# Substitutions in a nanobody against a Uma2 family endonuclease

The target is a Uma2 family endonuclease from Longimicrobium, possibly just one domain of it.

Target sequence: MATNPKNATVTLDDFIAAAEASEQRLEFVDGQIVAMSGASILHGRIAQRITSSLDRQLENSGCEILRDTLVAAGVADNKFVPDVIVFCGEPEYERLRGIEMMLNPVVLIEVLSPTTANYDHVTKWENYRRIPSLREYLLVSQDRPRVEQYTRQDSRFWRFSETEGRDSEIRIESLNATLSLARIYAGLRLGAAEQEEAPAE

Starting nanobody: QVQLVESGGALVQPGGSLRLSCAASGFTLINALVRWYRQAPGKEREWVAGMLMNLDIKSYEDSVKGRFTISRDDARNTVYLQMNSLKPEDTAVYYCNVVLGTEYWGQGTQVTVSS

The two are predicted to dock like this:
Amino acid sequence: MATNPKNATVTLDDFIAAAEASEQRLEFVDGQIVAMSGASILHGRIAQRITSSLDRQLENSGCEILRDTLVAAGVADNKFVPDVIVFCGEPEYERLRGIEMMLNPVVLIEVLSPTTANYDHVTKWENYRRIPSLREYLLVSQDRPRVEQYTRQDSRFWRFSETEGRDSEIRIESLNATLSLARIYAGLRLGAAEQEEAPAE
Amino acid sequence: QVQLVESGGALVQPGGSLRLSCAASGFTLINALVRWYRQAPGKEREWVAGMLMNLDIKSYEDSVKGRFTISRDDARNTVYLQMNSLKPEDTAVYYCNVVLGTEYWGQGTQVTVSS
């Protein structure tokens, strides 16, 4: 009988120990610790503007925003750190050795970067859509004024939508909130989209 | 045409109960954030309770937790505030506030708790 020990990968317990010891953002995906590189200034500015816009709108709504917090998502013991987390009502979390991991986010938002775009579109979405409480997942572009949105319809279906343009606005129905792309991207010099707008001769 | 109409305010003795209503016309409350505020004479308007209707999430200011209950009747497009164990400190004009794209306020209904 051939046995193949689960590779020399890490356990959840190993991940928790690493997370306790590190100032770096760490995620736990299928027995692997994923270290996230530092976010760009542009990434941080977009995420902060989203947070500020939602924080004002969620005042006295029963919903709250978290940043830099682990979320337990998907099957198995996968743990992620979304850029922006919104929960409503009572927070539910598990705690292991002083590390808290949220169980019941309602909205998750990722600001896409060149190095994580596929991870956010595929790996994170595959795990996030299995969170029972999740109602919306937003993917916010850094290279042009665009937001992709998954909105839960029922137990089997999600609606995908895309909004583009600085004068556009998106609706986060679950929160009774809106995000203005003009405000999110105001005064920001975005990558390829802005370069490709060079004037014609 | 959008209207919010509060009703149910009255004079009641300490320890009594009242039920306030906020009825909306011209739009449906089903996807709104509905909140109750109150303003006592000489004081700032303060938040009391709220309901994020889409998620049925209810929230309360600390001093009213356990005494006040917010509820809904979608067929009548109405939100209620059940106020139990009323105290003189609850005396105020109570306002219904609705956010759905924009913010709407009702005219207010007077609650007076006095022996």

The target's site includes the stretch from Q57 to C63, mostly loop, and the helix and strand residues around E173 to N176, along with C88, G89, V106 and R135. Numbering is sequential along each chain, without an antibody numbering scheme. Every structure and effect on binding here comes from computation, not experiment.

Each variant is compared with the running best, initially the starting nanobody. Substitutions are always in the binder.

## L52F/S59G

In CDR2, L52 rests against target L175, while S59 brushes target N60, S61 and G62. Would you expect L52F/S59G to destabilise the modelled complex?

Result: Yes, it is likely destabilised, and greatly. The variant cannot be placed reliably. Phenylalanine may be too bulky, or glycine may loosen the backbone.

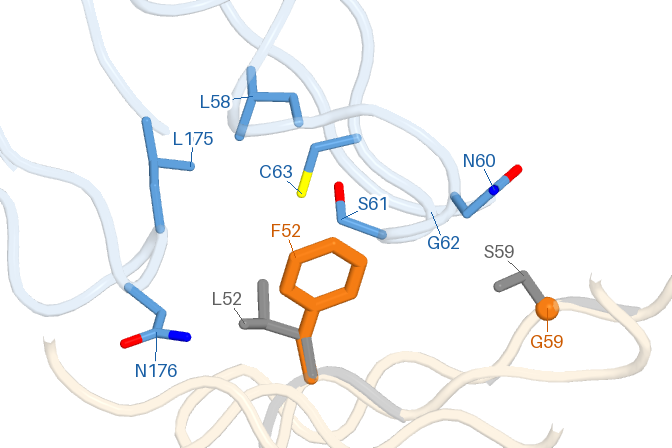
L52F/S59G on the earlier pose near target S61 and L175, with old side chains gray, new ones orange and target residues blue. Only one of the repeated predictions is pictured each time, with dashes for its possible hydrogen bonds; the description keeps to bonds found in a majority of the models.

## L52V/S59G

Here the leucine against target L175 becomes a smaller valine, and the lightly touching S59 again becomes glycine. Would this be a predicted gain or loss for binding?

Result: A large predicted loss, with no dependable binding geometry. Valine may not reach L175, but the shared S59G could explain both variants.

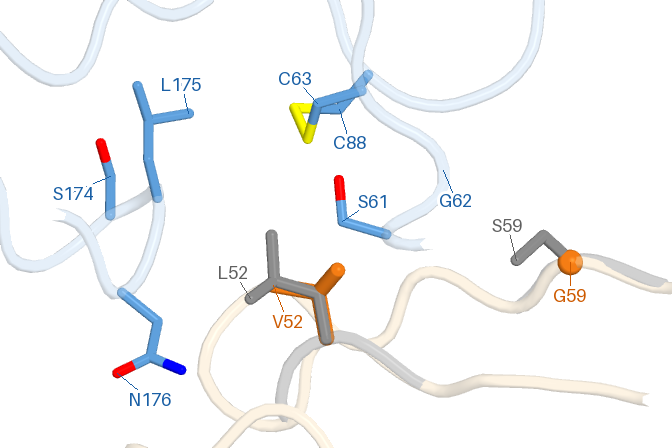
L52V/S59G on the earlier pose near target S61 and L175.

## R35Q/G101E

R35 in CDR1 hydrogen-bonds to the backbone of target E59 and lies against target N60. G101 in CDR3 grazes target N176. Is R35Q/G101E deleterious to predicted binding?

Result: Yes, severely deleterious in the model, which leaves the contacts unresolved. Glutamine lacks arginine's reach and charge, which may matter beside backbone carbonyls. The added glutamate could also contribute.

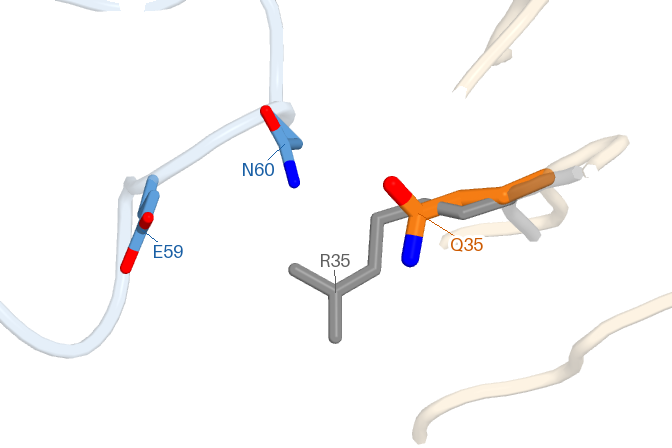
R35Q beside target E59 and N60.

## A32Q/L52H

A32 in CDR1 only skims target N176, and L52 meets target L175. Weaker or stronger: the modelled binder with A32Q/L52H?

Result: Much weaker, by prediction, and its position is uncertain. A polar histidine ring may be a poor partner for leucine, or glutamine may crowd the interface.

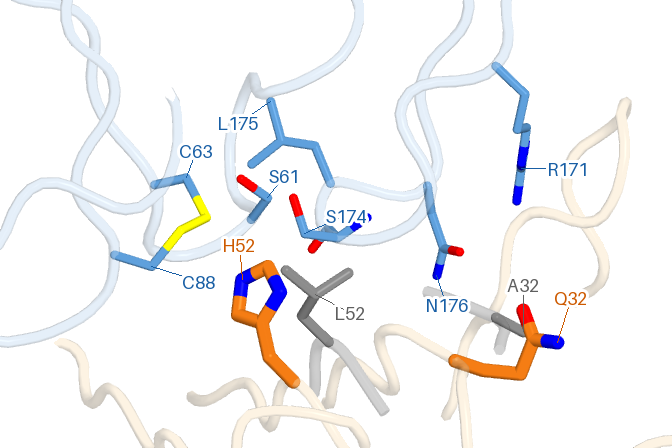
A32Q/L52H near target L175 and N176.

## S59Y/V99N

S59 lightly touches the target's N60 to G62 loop, and the backbone of V99 in CDR3 hydrogen-bonds to target N176. Would S59Y/V99N likely compromise the binder's hold?

Result: Yes, the predicted hold weakens, and no trustworthy arrangement emerges. Tyrosine may crowd the loop, or asparagine may shift the CDR3 backbone.

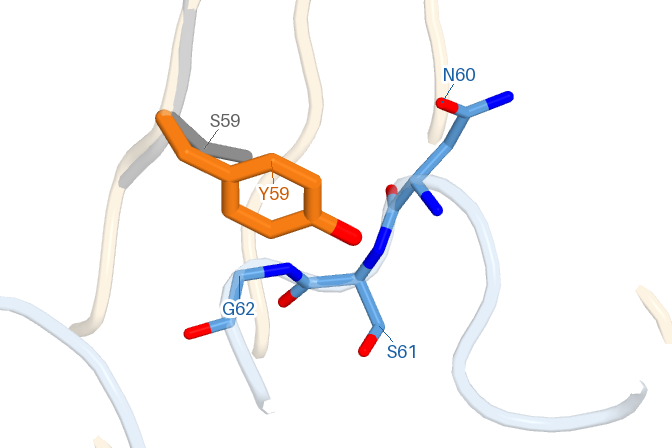
S59Y on the earlier pose beside target N60, S61 and G62.

## A32S/L33H

A32 has only glancing contact with target N176, while its CDR1 neighbour L33 leans on target S61. In what direction, if any, would A32S/L33H move predicted binding?

Result: Sharply downward in the model, without a reliable placement. Histidine's rigid ring may fit poorly here, though the serine's effect cannot be separated.

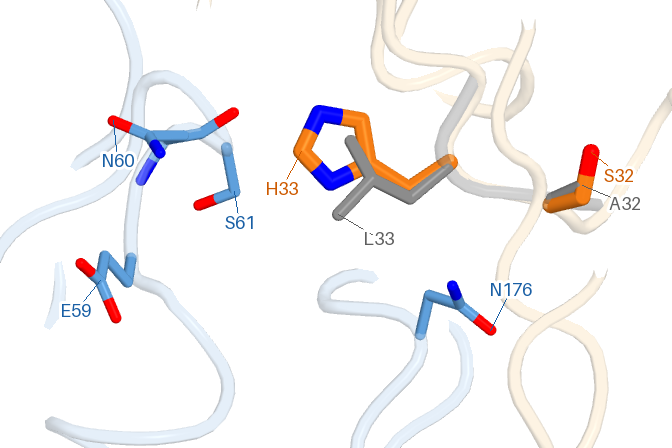
A32S/L33H on the earlier pose near target S61 and N176.

## L33F/R35S

L33 contacts target S61, and R35 bonds to the backbone of target E59. Would you expect L33F/R35S to destabilise the modelled complex?

Result: Yes, it is likely destabilised severely. The new contacts cannot be established. Serine is probably too short to replace arginine's bond, and phenylalanine adds another ring at 33.

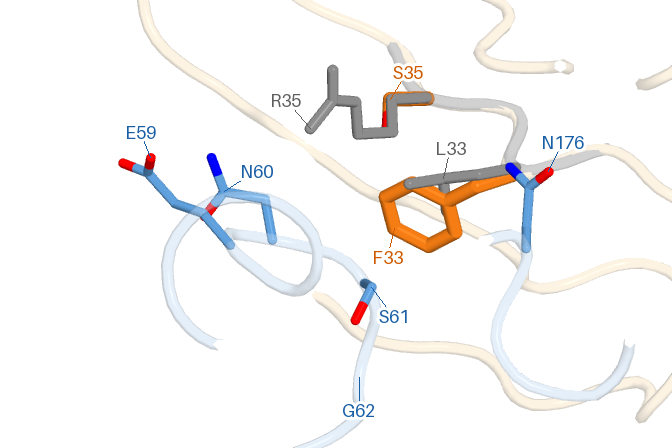
L33F/R35S on the earlier pose near target E59, N60 and S61.

## L52Y/G101L

Both side chains grow: L52 against target L175, and G101 at the fringe of target N176. Would L52Y/G101L be a predicted gain or loss?

Result: A large predicted loss, with the binder's location in doubt. Tyrosine may not fit leucine's space, or CDR3 may need glycine's flexibility.

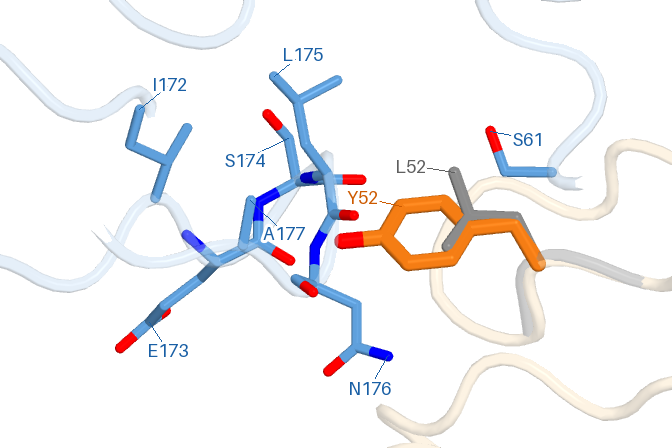
L52Y on the earlier pose near target S174, L175 and N176.

## L52I/I57V

L52 sits on target L175, and I57, also in CDR2, covers target G62, C88 and G89. Is this conservative pair deleterious to predicted binding?

Result: Yes, strongly deleterious in the model, which finds no convincing fit. Isoleucine branches closer to the backbone than leucine, and valine is a carbon shorter than isoleucine. Shape may therefore matter beyond hydrophobicity.

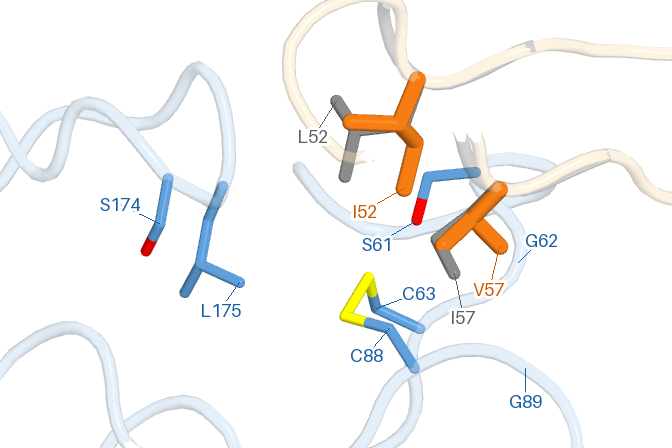
L52I/I57V on the earlier pose near target G62, C88, G89 and L175.

## L33T/N54S

L33 rests on target S61, and N54 in CDR2 hydrogen-bonds to the backbone of target E173. Weaker or stronger: the modelled binder with L33T/N54S?

Result: Stronger, by prediction, and this variant becomes the running best. T33 hydrogen-bonds to target N176, and S54 to the backbone of target S174. Binder R35 gains a bond to the target's N60 backbone, and binder L55 gains contact with target V106. Small hydroxyl side chains may let the surfaces settle together, though neither substitution is tested alone.

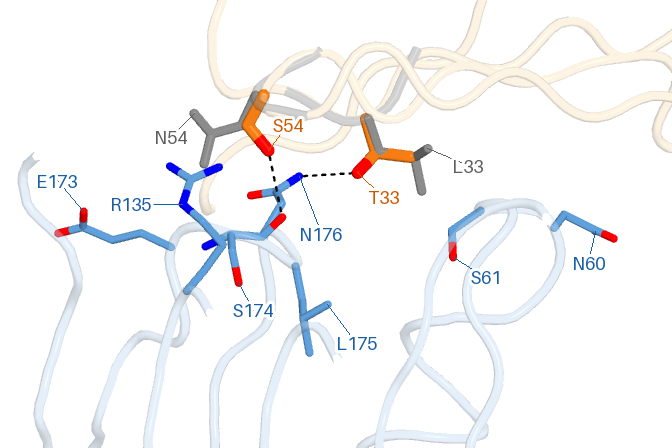
L33T/N54S near target S61, E173, S174 and N176.

## L29F/T33L

L29 in CDR1 has no lasting target contact, whereas T33 bonds to target N176. Would L29F/T33L likely compromise the binder's hold?

Result: Yes, the predicted hold weakens greatly. L33 returns to target S61, and both its position's bond to N176 and R35's bond to the N60 backbone disappear. F29 makes no lasting contact either. Losing the hydroxyl is the likelier cause, although F29 could disturb CDR1 indirectly.

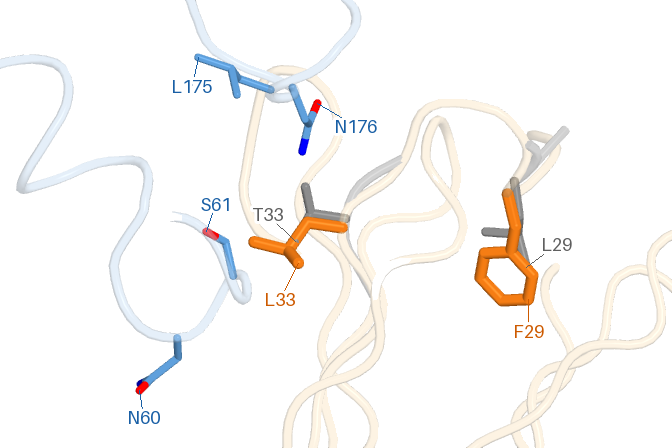
L29F/T33L with target N60, S61 and N176.

## T33F/V99I

T33 and the backbone of V99 both hydrogen-bond to target N176. In what direction, if any, would T33F/V99I move predicted binding?

Result: Steeply downward in the model, leaving the geometry uncertain. Phenylalanine cannot supply threonine's bond and may be too large. Isoleucine's share is unknown.

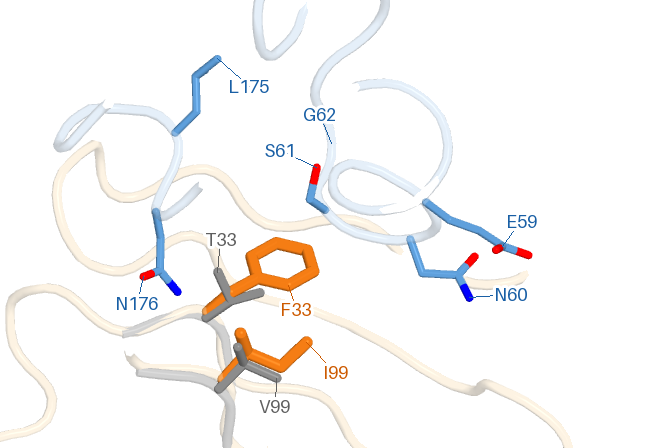
T33F/V99I on the earlier pose near target S61 and N176.

## G50A/V99L

G50 in CDR2 just reaches target N60, and V99 bonds through its backbone to target N176. Would you expect G50A/V99L to destabilise the modelled complex?

Result: Yes, it is likely destabilised. L99 keeps the backbone bond and A50 contacts target S61, but binder I57 loses target G89. The added methyl may nudge CDR2 out of place, although leucine could also be responsible.

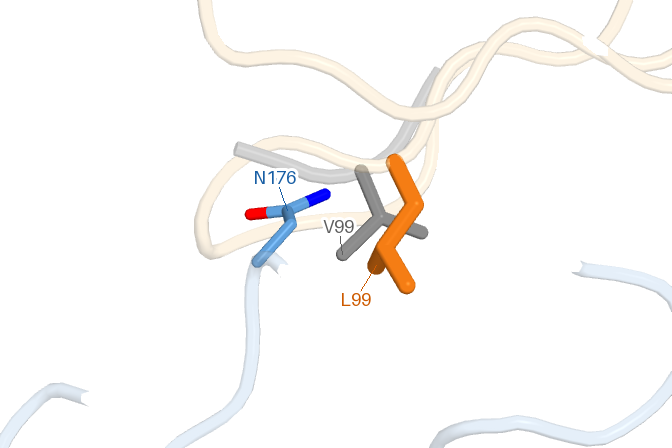
V99L beside target N176.

## S54T/L100S

S54 bonds to the backbone of target S174, and L100 in CDR3 grazes target R171 and N176. Would S54T/L100S be a predicted gain or loss?

Result: A predicted gain, making this the running best, with T33 retained. T54 keeps the bond and also nestles against S174, plausibly through its extra methyl. S100 only brushes N176, so contacts do not explain any contribution it makes.

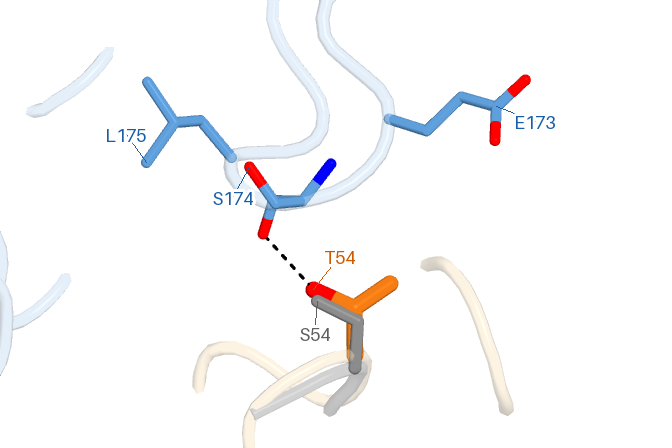
S54T beside target E173, S174 and L175.

## R35K/L55G

In the running best, R35 bonds to the backbone of target Q57, E59 and N60. L55 in CDR2 lies against target C88, V106, R135 and S174. Is R35K/L55G deleterious to predicted binding?

Result: Yes, heavily deleterious in the model. K35 still touches N60 but bonds only to E59, and G55 has no lasting contact. Binder T54 loses its bond to S174, and I57 loses G89. Lysine probably cannot reproduce arginine's spread of hydrogen bonds, while removing leucine may unseat CDR2.

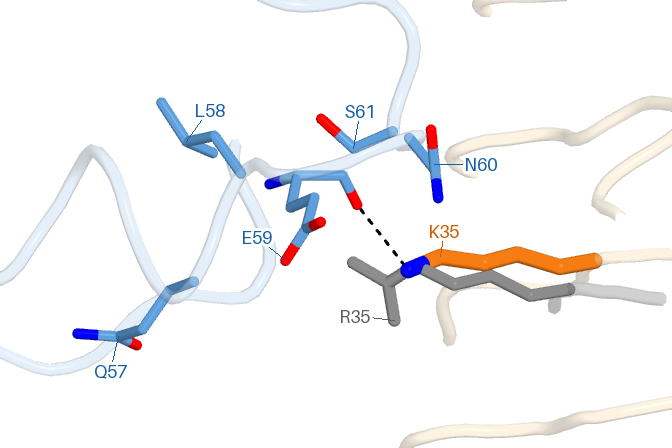
R35K beside target Q57, E59 and N60.

## The best design

The overall best carries L33T/N54T/L100S relative to the start. Its predicted binding is far better, and its modelled interface is moderately confident.

Final sequence: QVQLVESGGALVQPGGSLRLSCAASGFTLINATVRWYRQAPGKEREWVAGMLMTLDIKSYEDSVKGRFTISRDDARNTVYLQMNSLKPEDTAVYYCNVVSGTEYWGQGTQVTVSS

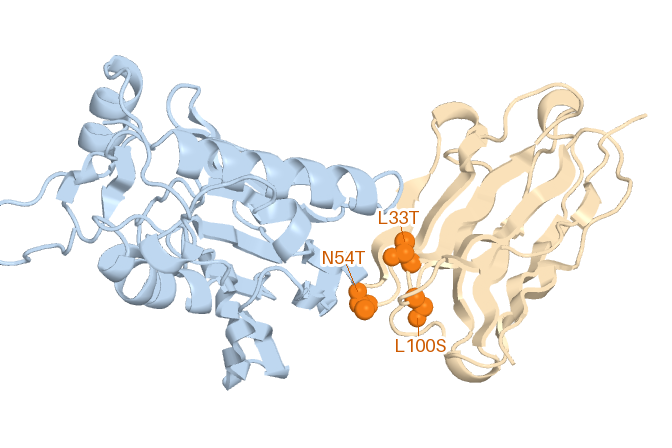
The whole final complex, with the target pale blue, the binder pale orange and side chains differing from the start as orange spheres.

## What this target wants

The predictions favor arginine at binder position 35, bonding to the backbone of target Q57, E59 and N60, with framework W47 also against N60. They favor small hydroxyl side chains at 33 and 54: threonine bonds to target N176 from the first and to the S174 backbone from the second. The backbone of binder V99 also holds N176.

In CDR2 they favor aliphatic packing, with L52 on target L175, L55 on C88, V106, R135 and S174, and I57 on G62, C88 and G89.

The predictions argue against rings at 33, replacing R35, L52 or V99, and shrinking L55 or I57. Because every variant changes two residues, these cautions rest on pairs and do not establish what any substitution does alone.